# Side-chain swaps in a minibinder against a 2'-5' RNA ligase family protein

The target was a 2'-5' RNA ligase family protein from an unclassified Pedobacter, possibly a single domain of it. Its site combined strands, loops and helices, with hydrophobic patches among polar and charged side chains. The starting design was an 84-residue minibinder.

Target sequence: MSVPLILTLILEEEPSAYFTSLRDEYFPVEKNFLKAHLTLFHHLPDIKIIDEDLSNYTLEQNTFMLETSGLMFLGMGFAVKMQSAELENLHASLQKKWWMYLTNQDRQKLRPHITIQNKVSPEQARVCMNEFLDRFEDRKVPSTGLALWEYLGGPWKLKKEYPWKDWK

Starting binder sequence: DEEEEEFLDQLAEIIRRLRREGASDEEIQAALSEAINSAADGEDGEDFDRIEERLREAFSAAGFEVLWIYNDHDNFYIEFEPLR

In silico complex, binder last:
Amino acid sequence: MSVPLILTLILEEEPSAYFTSLRDEYFPVEKNFLKAHLTLFHHLPDIKIIDEDLSNYTLEQNTFMLETSGLMFLGMGFAVKMQSAELENLHASLQKKWWMYLTNQDRQKLRPHITIQNKVSPEQARVCMNEFLDRFEDRKVPSTGLALWEYLGGPWKLKKEYPWKDWK
Amino acid sequence: DEEEEEFLDQLAEIIRRLRREGASDEEIQAALSEAINSAADGEDGEDFDRIEERLREAFSAAGFEVLWIYNDHDNFYIEFEPLR
Repeated sequence: MSVPLILTLILEEEPSAYFTSLRDEYFPVEKNFLKAHLTLFHHLPDIKIIDEDLSNYTLEQNTFMLETSGLMFLGMGFAVKMQSAELENLHASLQKKWWMYLTNQDRQKLRPHITIQNKVSPEQARVCMNEFLDRFEDRKVPSTGLALWEYLGGPWKLKKEYPWKDWK
Repeated sequence: DEEEEEFLDQLAEIIRRLRREGASDEEIQAALSEAINSAADGEDGEDFDRIEERLREAFSAAGFEVLWIYNDHDNFYIEFEPLR
């Protein structure tokens, strides 16, 4: 049986490290297994068309920017919201193409975000998010490609990266 | 399945209890997110779609419309509002 795949946007190294450092600060250390990530699809089948479509899309895609656009309460944590028309278009295109393979969650409109904290009480999450508002900075974040991961029940295993045309 | 039904019944009871106690919609959201994240961690694919359908039914029965359901393997979250 194949494991489900996760598709993420690859962020440029400096902003990726910045958001990962925020996770290291706010995410409970014993449960923090992942670097900062922006998920586009949470449950894809491991079939050849996924790889082919990603390869085709990224061969012609150049770097585009995202912007931070606020904070998002996630119940037991919080996230930084991200905004990009280019990302929305990319996601909608793949979503339409893959519609028959998608779960109900992946058929929803993308709300791009980077999770900073999870696995704490809702009260603590609210306190931490409110405290972080004073530190929150508007930030432009270059994308550099797409990454495909195997979901292994907790940890993710990198399967393949698809850099943008201008990031090889 | 029987554990899933008990879980959904518990969610409905949490909503009703908090409403009786005068909790705000935000407080209800927080309590539901905590309960759902605890029980739904690791659910995916077809199992998650089935749970989503049942959650929408439970919320509707309790007087809420579900606006967005989200599971990123890192967090599970539901955005909802009171029915009109």

At the start, the binder's second helix lay against target Gly75, Met76 and Pro122, and its third helix against target Thr103 to Gln105. Two binder strands and their connecting loop reached target residues including His42, Arg111, His113 and Asn118. Nothing was measured experimentally; all structures and binding effects were computed.

Trial 1. The swaps E34F, R56F and D74T gave a predicted loss in binding and were dropped. Binder Glu34 had rested on target Met76, and Asp74, in the loop between the strands, had formed a salt bridge with target Arg23, which threonine cannot do. The variant could not be placed reliably, so the cause remained open.

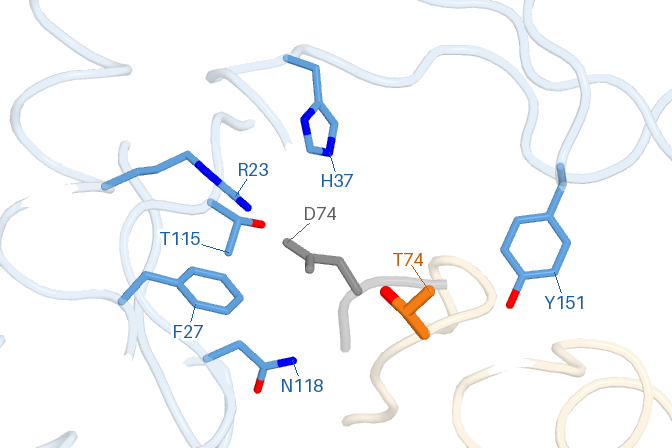
D74T near target Arg23, Phe27 and Asn118, with the variant laid onto the earlier pose, the old side chain gray, the new one orange and target residues blue. Dashes in these pictures mark polar contacts in a single prediction; the discussion ignores those that don't recur across predictions.

Trial 2. Carrying Q29M, A30V and F48L, the binder was about unchanged in predicted binding. On the second helix, the larger Val30 reached target Phe73 as well as Pro122, while Met29 found no lasting partner. Binder positions 48 and 37 lost target Gln105 and Met76, respectively, perhaps offsetting that addition. The starting design stayed.

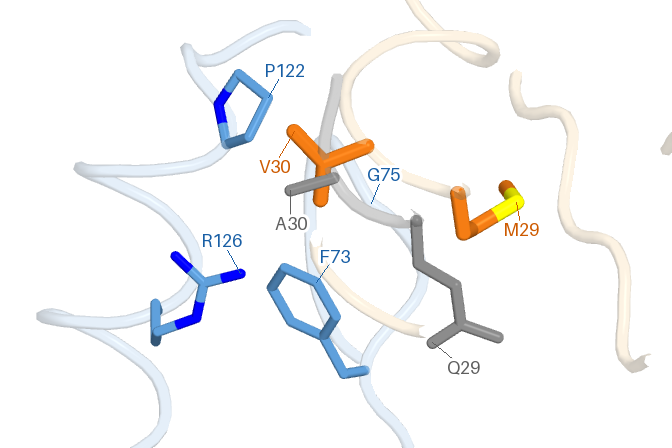
A30V and Q29M beside target Phe73, Pro122 and Arg126.

Trial 3. With D44E, W68H and D72N, the binder was predicted to hold the target less firmly, and the swaps were discarded. Both binder aspartates had only grazed the target, whereas Trp68 on the first strand had lain against target Met72, Gln108 and Arg111. Shrinking that broad ring was a plausible cause, although no dependable pose emerged to support it.

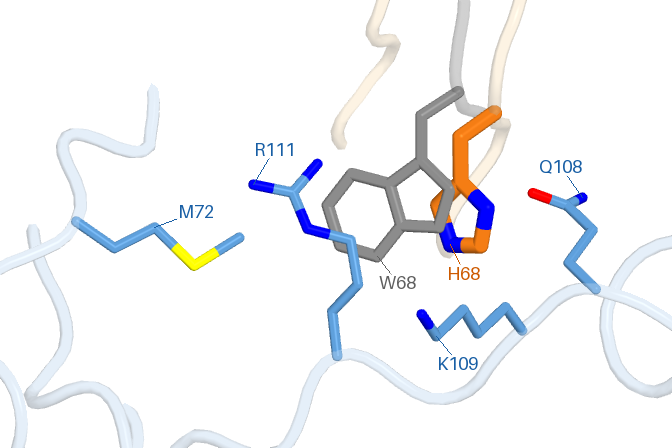
W68H among target Met72, Gln108 and Arg111.

Trial 4. In the presence of D41V, F48M and D49A, computed binding appeared essentially unaffected. On the third helix, Ala49 still touched target Thr103 but lacked aspartate's hydrogen bond to the Asn104 backbone. Binder Val41 and Met48 made no stable contact. A new hydrogen bond from binder Asp72 to target Asn118 may have compensated. None was kept.

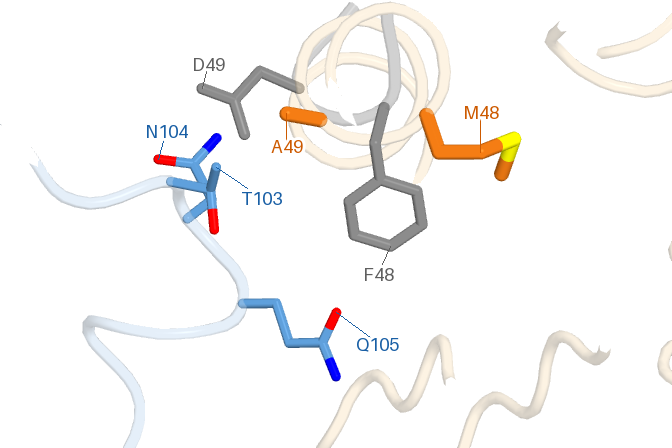
D49A and F48M beside target Thr103, Asn104 and Gln105.

Trial 5. For D49F and N71K, the predicted verdict was neutral, and the starting design remained. Binder Phe49 traded a hydrogen bond for packing against target Asn104 and Gln105. On the first strand, Lys71 preserved the bond to target Gln105, as suited an interaction made through the binder's backbone.

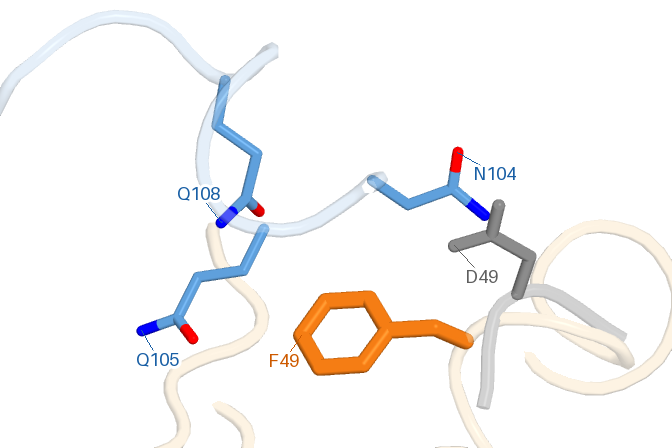
D49F near target Asn104, Gln105 and Gln108, with the old binder laid onto the new pose.

Trial 6. Carrying N37S, E52H, Y70D and H73F, the binder improved in predicted binding and became the best design so far. In the binder's loop, His73 had touched target Ile6 and Tyr151; phenylalanine instead met target Phe33, Leu34 and Gly154, a surface suited to a nonpolar ring, and its backbone bonded to Lys119. Binder Asp70 retained a hydrogen bond to target His113, His52 moved to target Gln105, and Ser37 only brushed target Met76. No single swap could be credited.

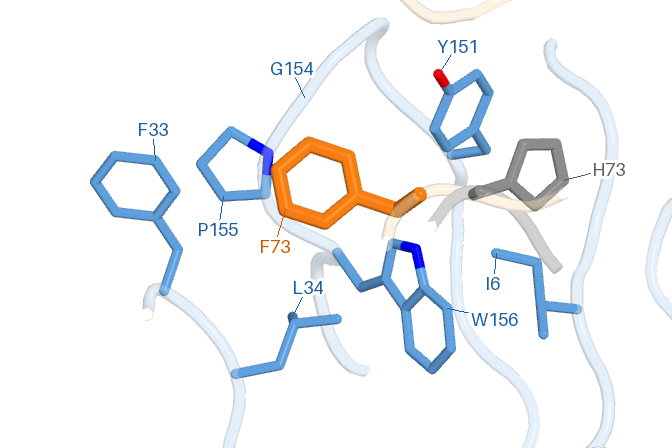
H73F with target Ile6, Phe33, Leu34, Tyr151 and Gly154.

Trial 7. With S33D, D41Y, I69V and E79R, the modelled binder held the target far less firmly, and the set was rejected. Glu79 on the second strand had paired with target Arg111, so arginine would bring like charges together. Binder Asp33 would also put a charge near target Gly75 and Met76. Both explanations were tentative because the variant had no trustworthy pose.

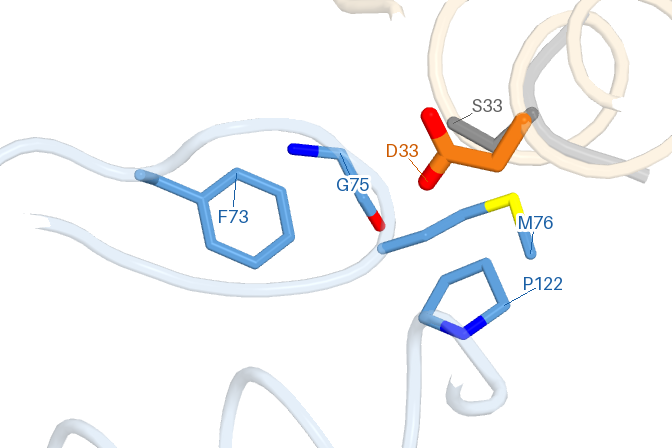
S33D near target Gly75, Met76 and Pro122, with the variant laid onto the earlier pose.

Trial 8. In the presence of S37N and D74G, predicted binding appeared enhanced, and both were carried forward. Restored binder Asn37 again rested on target Met76, and binder Asp49 gained hydrogen bonds to target Asn104 and Gln105. Gly74 gave up the salt bridge to target Arg23, which was evidently dispensable here. Glycine may have let the loop settle more comfortably, but its effect was not isolated.

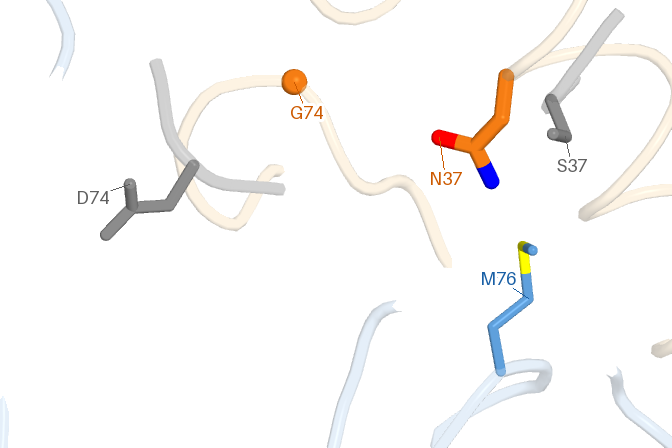
D74G and S37N with target Met76, the old binder laid onto the new pose.

Trial 9. The swaps E27D, R56K, F73L and Y77R brought a computed loss and were not retained. Binder Phe73 had by now settled among target Ile6, His42, Tyr151 and Trp156; the smaller leucine reached only Tyr151. Binder Lys56 lost arginine's hydrogen bond to target Gln108, and Arg77 no longer covered target Gly75. A new salt bridge from Asp27 to target Arg126 apparently did not make up the difference.

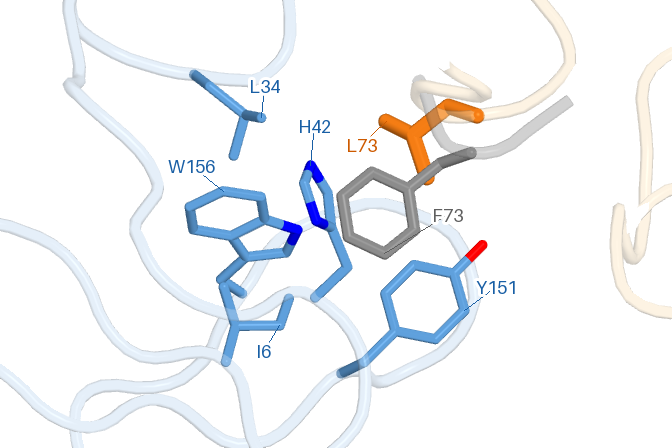
F73L among target Ile6, His42, Tyr151 and Trp156.

Trial 10. Carrying S33V, E34M and E46L, the binder showed improved predicted binding and became the best design so far. Binder Val33 covered target Met76 as well as Gly75, and Met34 kept the contact with target Pro122, suggesting that this patch suited nonpolar side chains. Nearby, binder Gln29 gained packing with target Phe73 and a hydrogen bond to Arg126. The gain came although loop residue 46 lost its bond to target His43.

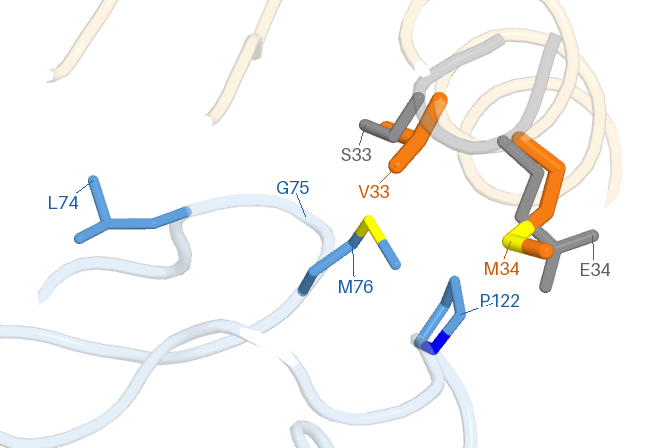
S33V and E34M against target Gly75, Met76 and Pro122.

Trial 11. With Q10E, F48L and A62E, the binder was predicted to hold the target more firmly, and all three were kept. These positions in the first and third helices had no persistent target contact before or after, so the contacts did not explain the gain.

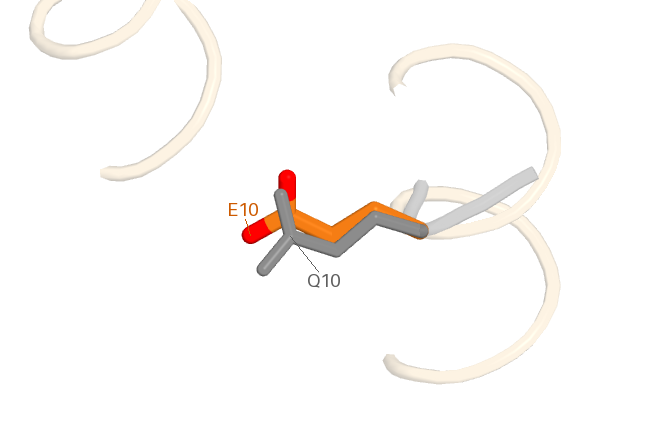
Q10E, with no target residue near enough to be drawn.

Trial 12. In the presence of E26Q, R56E, D72L and E79K, computed binding appeared greatly diminished, and the swaps were dropped. The binder adopted a different pose, losing the hydrogen bonds from Arg56 to target Gln108 and from Asp72 to target Asn118, along with the Glu79 salt bridge to target Arg111. Either charge reversal, or a leucine unable to hydrogen-bond through its side chain, could have contributed.

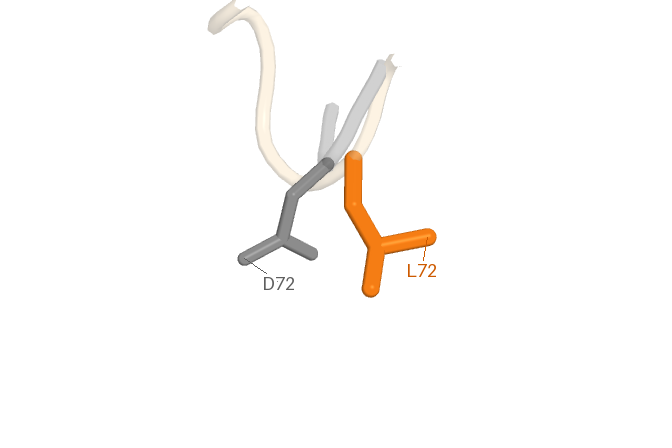
D72L, with the old binder laid onto the new pose and no target residue close enough to draw.

Trial 13. For Q29L, A30T, V33I and Y77G, the verdict was a large predicted loss, and none was kept. Tyr77 on the second strand had spread over target Phe73, Leu74 and Gly75, which glycine could not cover. Binder Leu29 lost glutamine's contacts with target Phe73 and Arg126. Thr30 and Ile33 retained most of the earlier packing, making positions 29 and 77 the likelier causes.

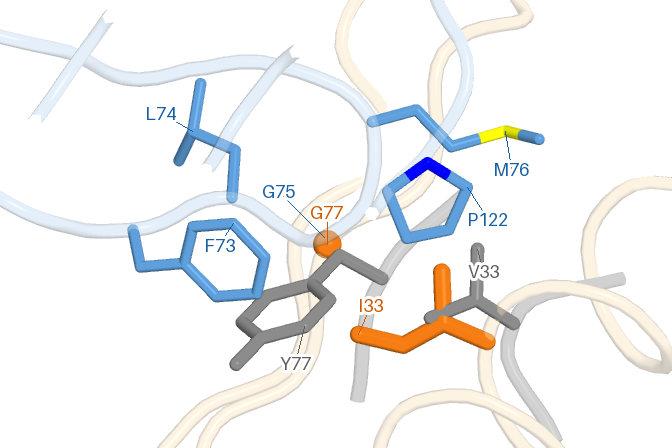
V33I and Y77G beside target Phe73, Leu74, Gly75 and Met76.

Trial 14. Carrying Q29A and N71Q, the binder was severely impaired in predicted binding and was set aside. Ala29 was too short to keep the contacts with target Phe73 and Arg126, while Gln71 preserved its backbone bond to target Gln105. This pointed toward position 29, but binder Val33 also lost target Pro122, and Asp72, next to the other swap, lost target Asn118.

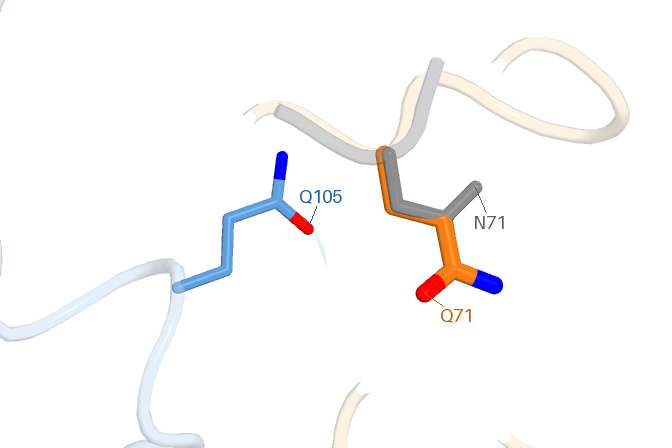
N71Q beside target Gln105.

Trial 15. With D49S, D70T and E79D, the binder was expected to hold the target far less firmly, so the best design so far stood. Ser49 kept only a backbone bond to target Asn104, losing aspartate's other contacts along Thr103 to Gln105. Binder Thr70 and Asp79 retained their partners, target Gln105 and Arg111. Position 49 changed most visibly, yet it had tolerated replacement in trials 4 and 5; either its role had grown or the other swaps mattered.

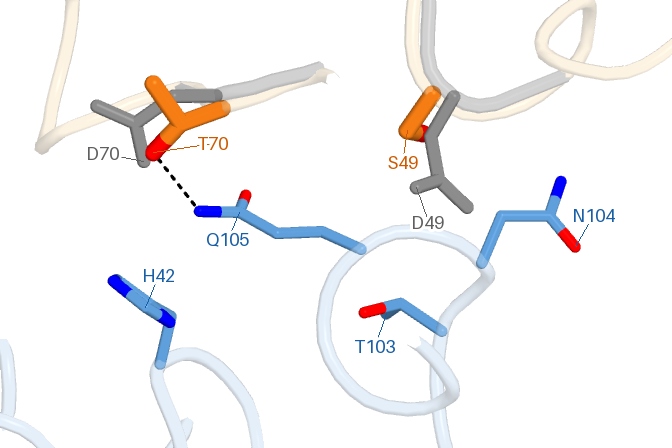
D49S and D70T with target His42, Thr103, Asn104 and Gln105.

Trial 16. In the presence of L67D and N75Q, modelled binding appeared sharply diminished, and both were rejected. On the strands, Asp67 added a salt bridge to target Arg111, and Gln75 still lay against target Asn118 and Lys119, so local contacts did not explain the loss. Farther away, binder Gln29 lost target Phe73 and Arg126, and Val33 lost target Pro122, suggesting a disturbed fit of the second helix.

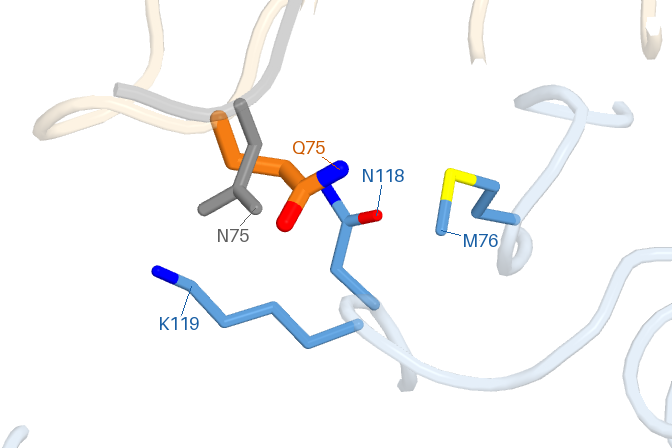
N75Q near target Met76, Asn118 and Lys119.

The best design overall came from trial 11 and was predicted to bind far better than the start. It carried Q10E, S33V, E34M, E46L, F48L, E52H, A62E, Y70D, H73F and D74G.

Final binder sequence: DEEEEEFLDELAEIIRRLRREGASDEEIQAALVMAINSAADGEDGLDLDRIHERLREAFSAEGFEVLWIDNDFGNFYIEFEPLR

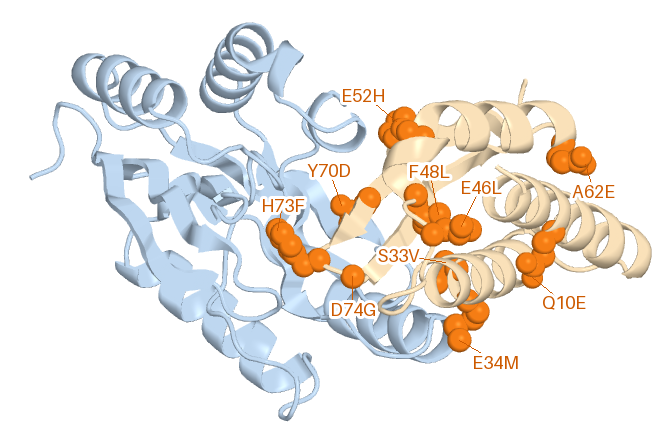
The final complex, with the target pale blue, the binder pale orange and side chains that differ from the start as orange spheres.

The predictions favored a second helix with nonpolar Val33 and Met34 against the target patch of Gly75, Met76 and Pro122, flanked by Asn37 on target Met76 and Gln29 reaching target Phe73 and Arg126. They also favored large aromatic side chains on the binder's strands and loop: Trp68 by target Met72 and Arg111, Phe73 among target Ile6, His42, Tyr151 and Trp156, and Tyr77 over target residues 73 to 75. Glycine was well accommodated at binder position 74.

The favored polar pairs joined binder Asp49 to target Asn104 and Gln105, Arg56 to target Gln108, Asp72 to target Asn118, and Glu79 to target Arg111, alongside backbone bonds from binder positions 69 and 71. Because swaps came in groups, each preference remained an inference. Together, the predictions argued against shrinking the aromatic residues, placing a positive charge opposite target Arg111 or an acid at binder position 33, removing Gln29 once it was engaged, and adding a salt bridge at the expense of established contacts.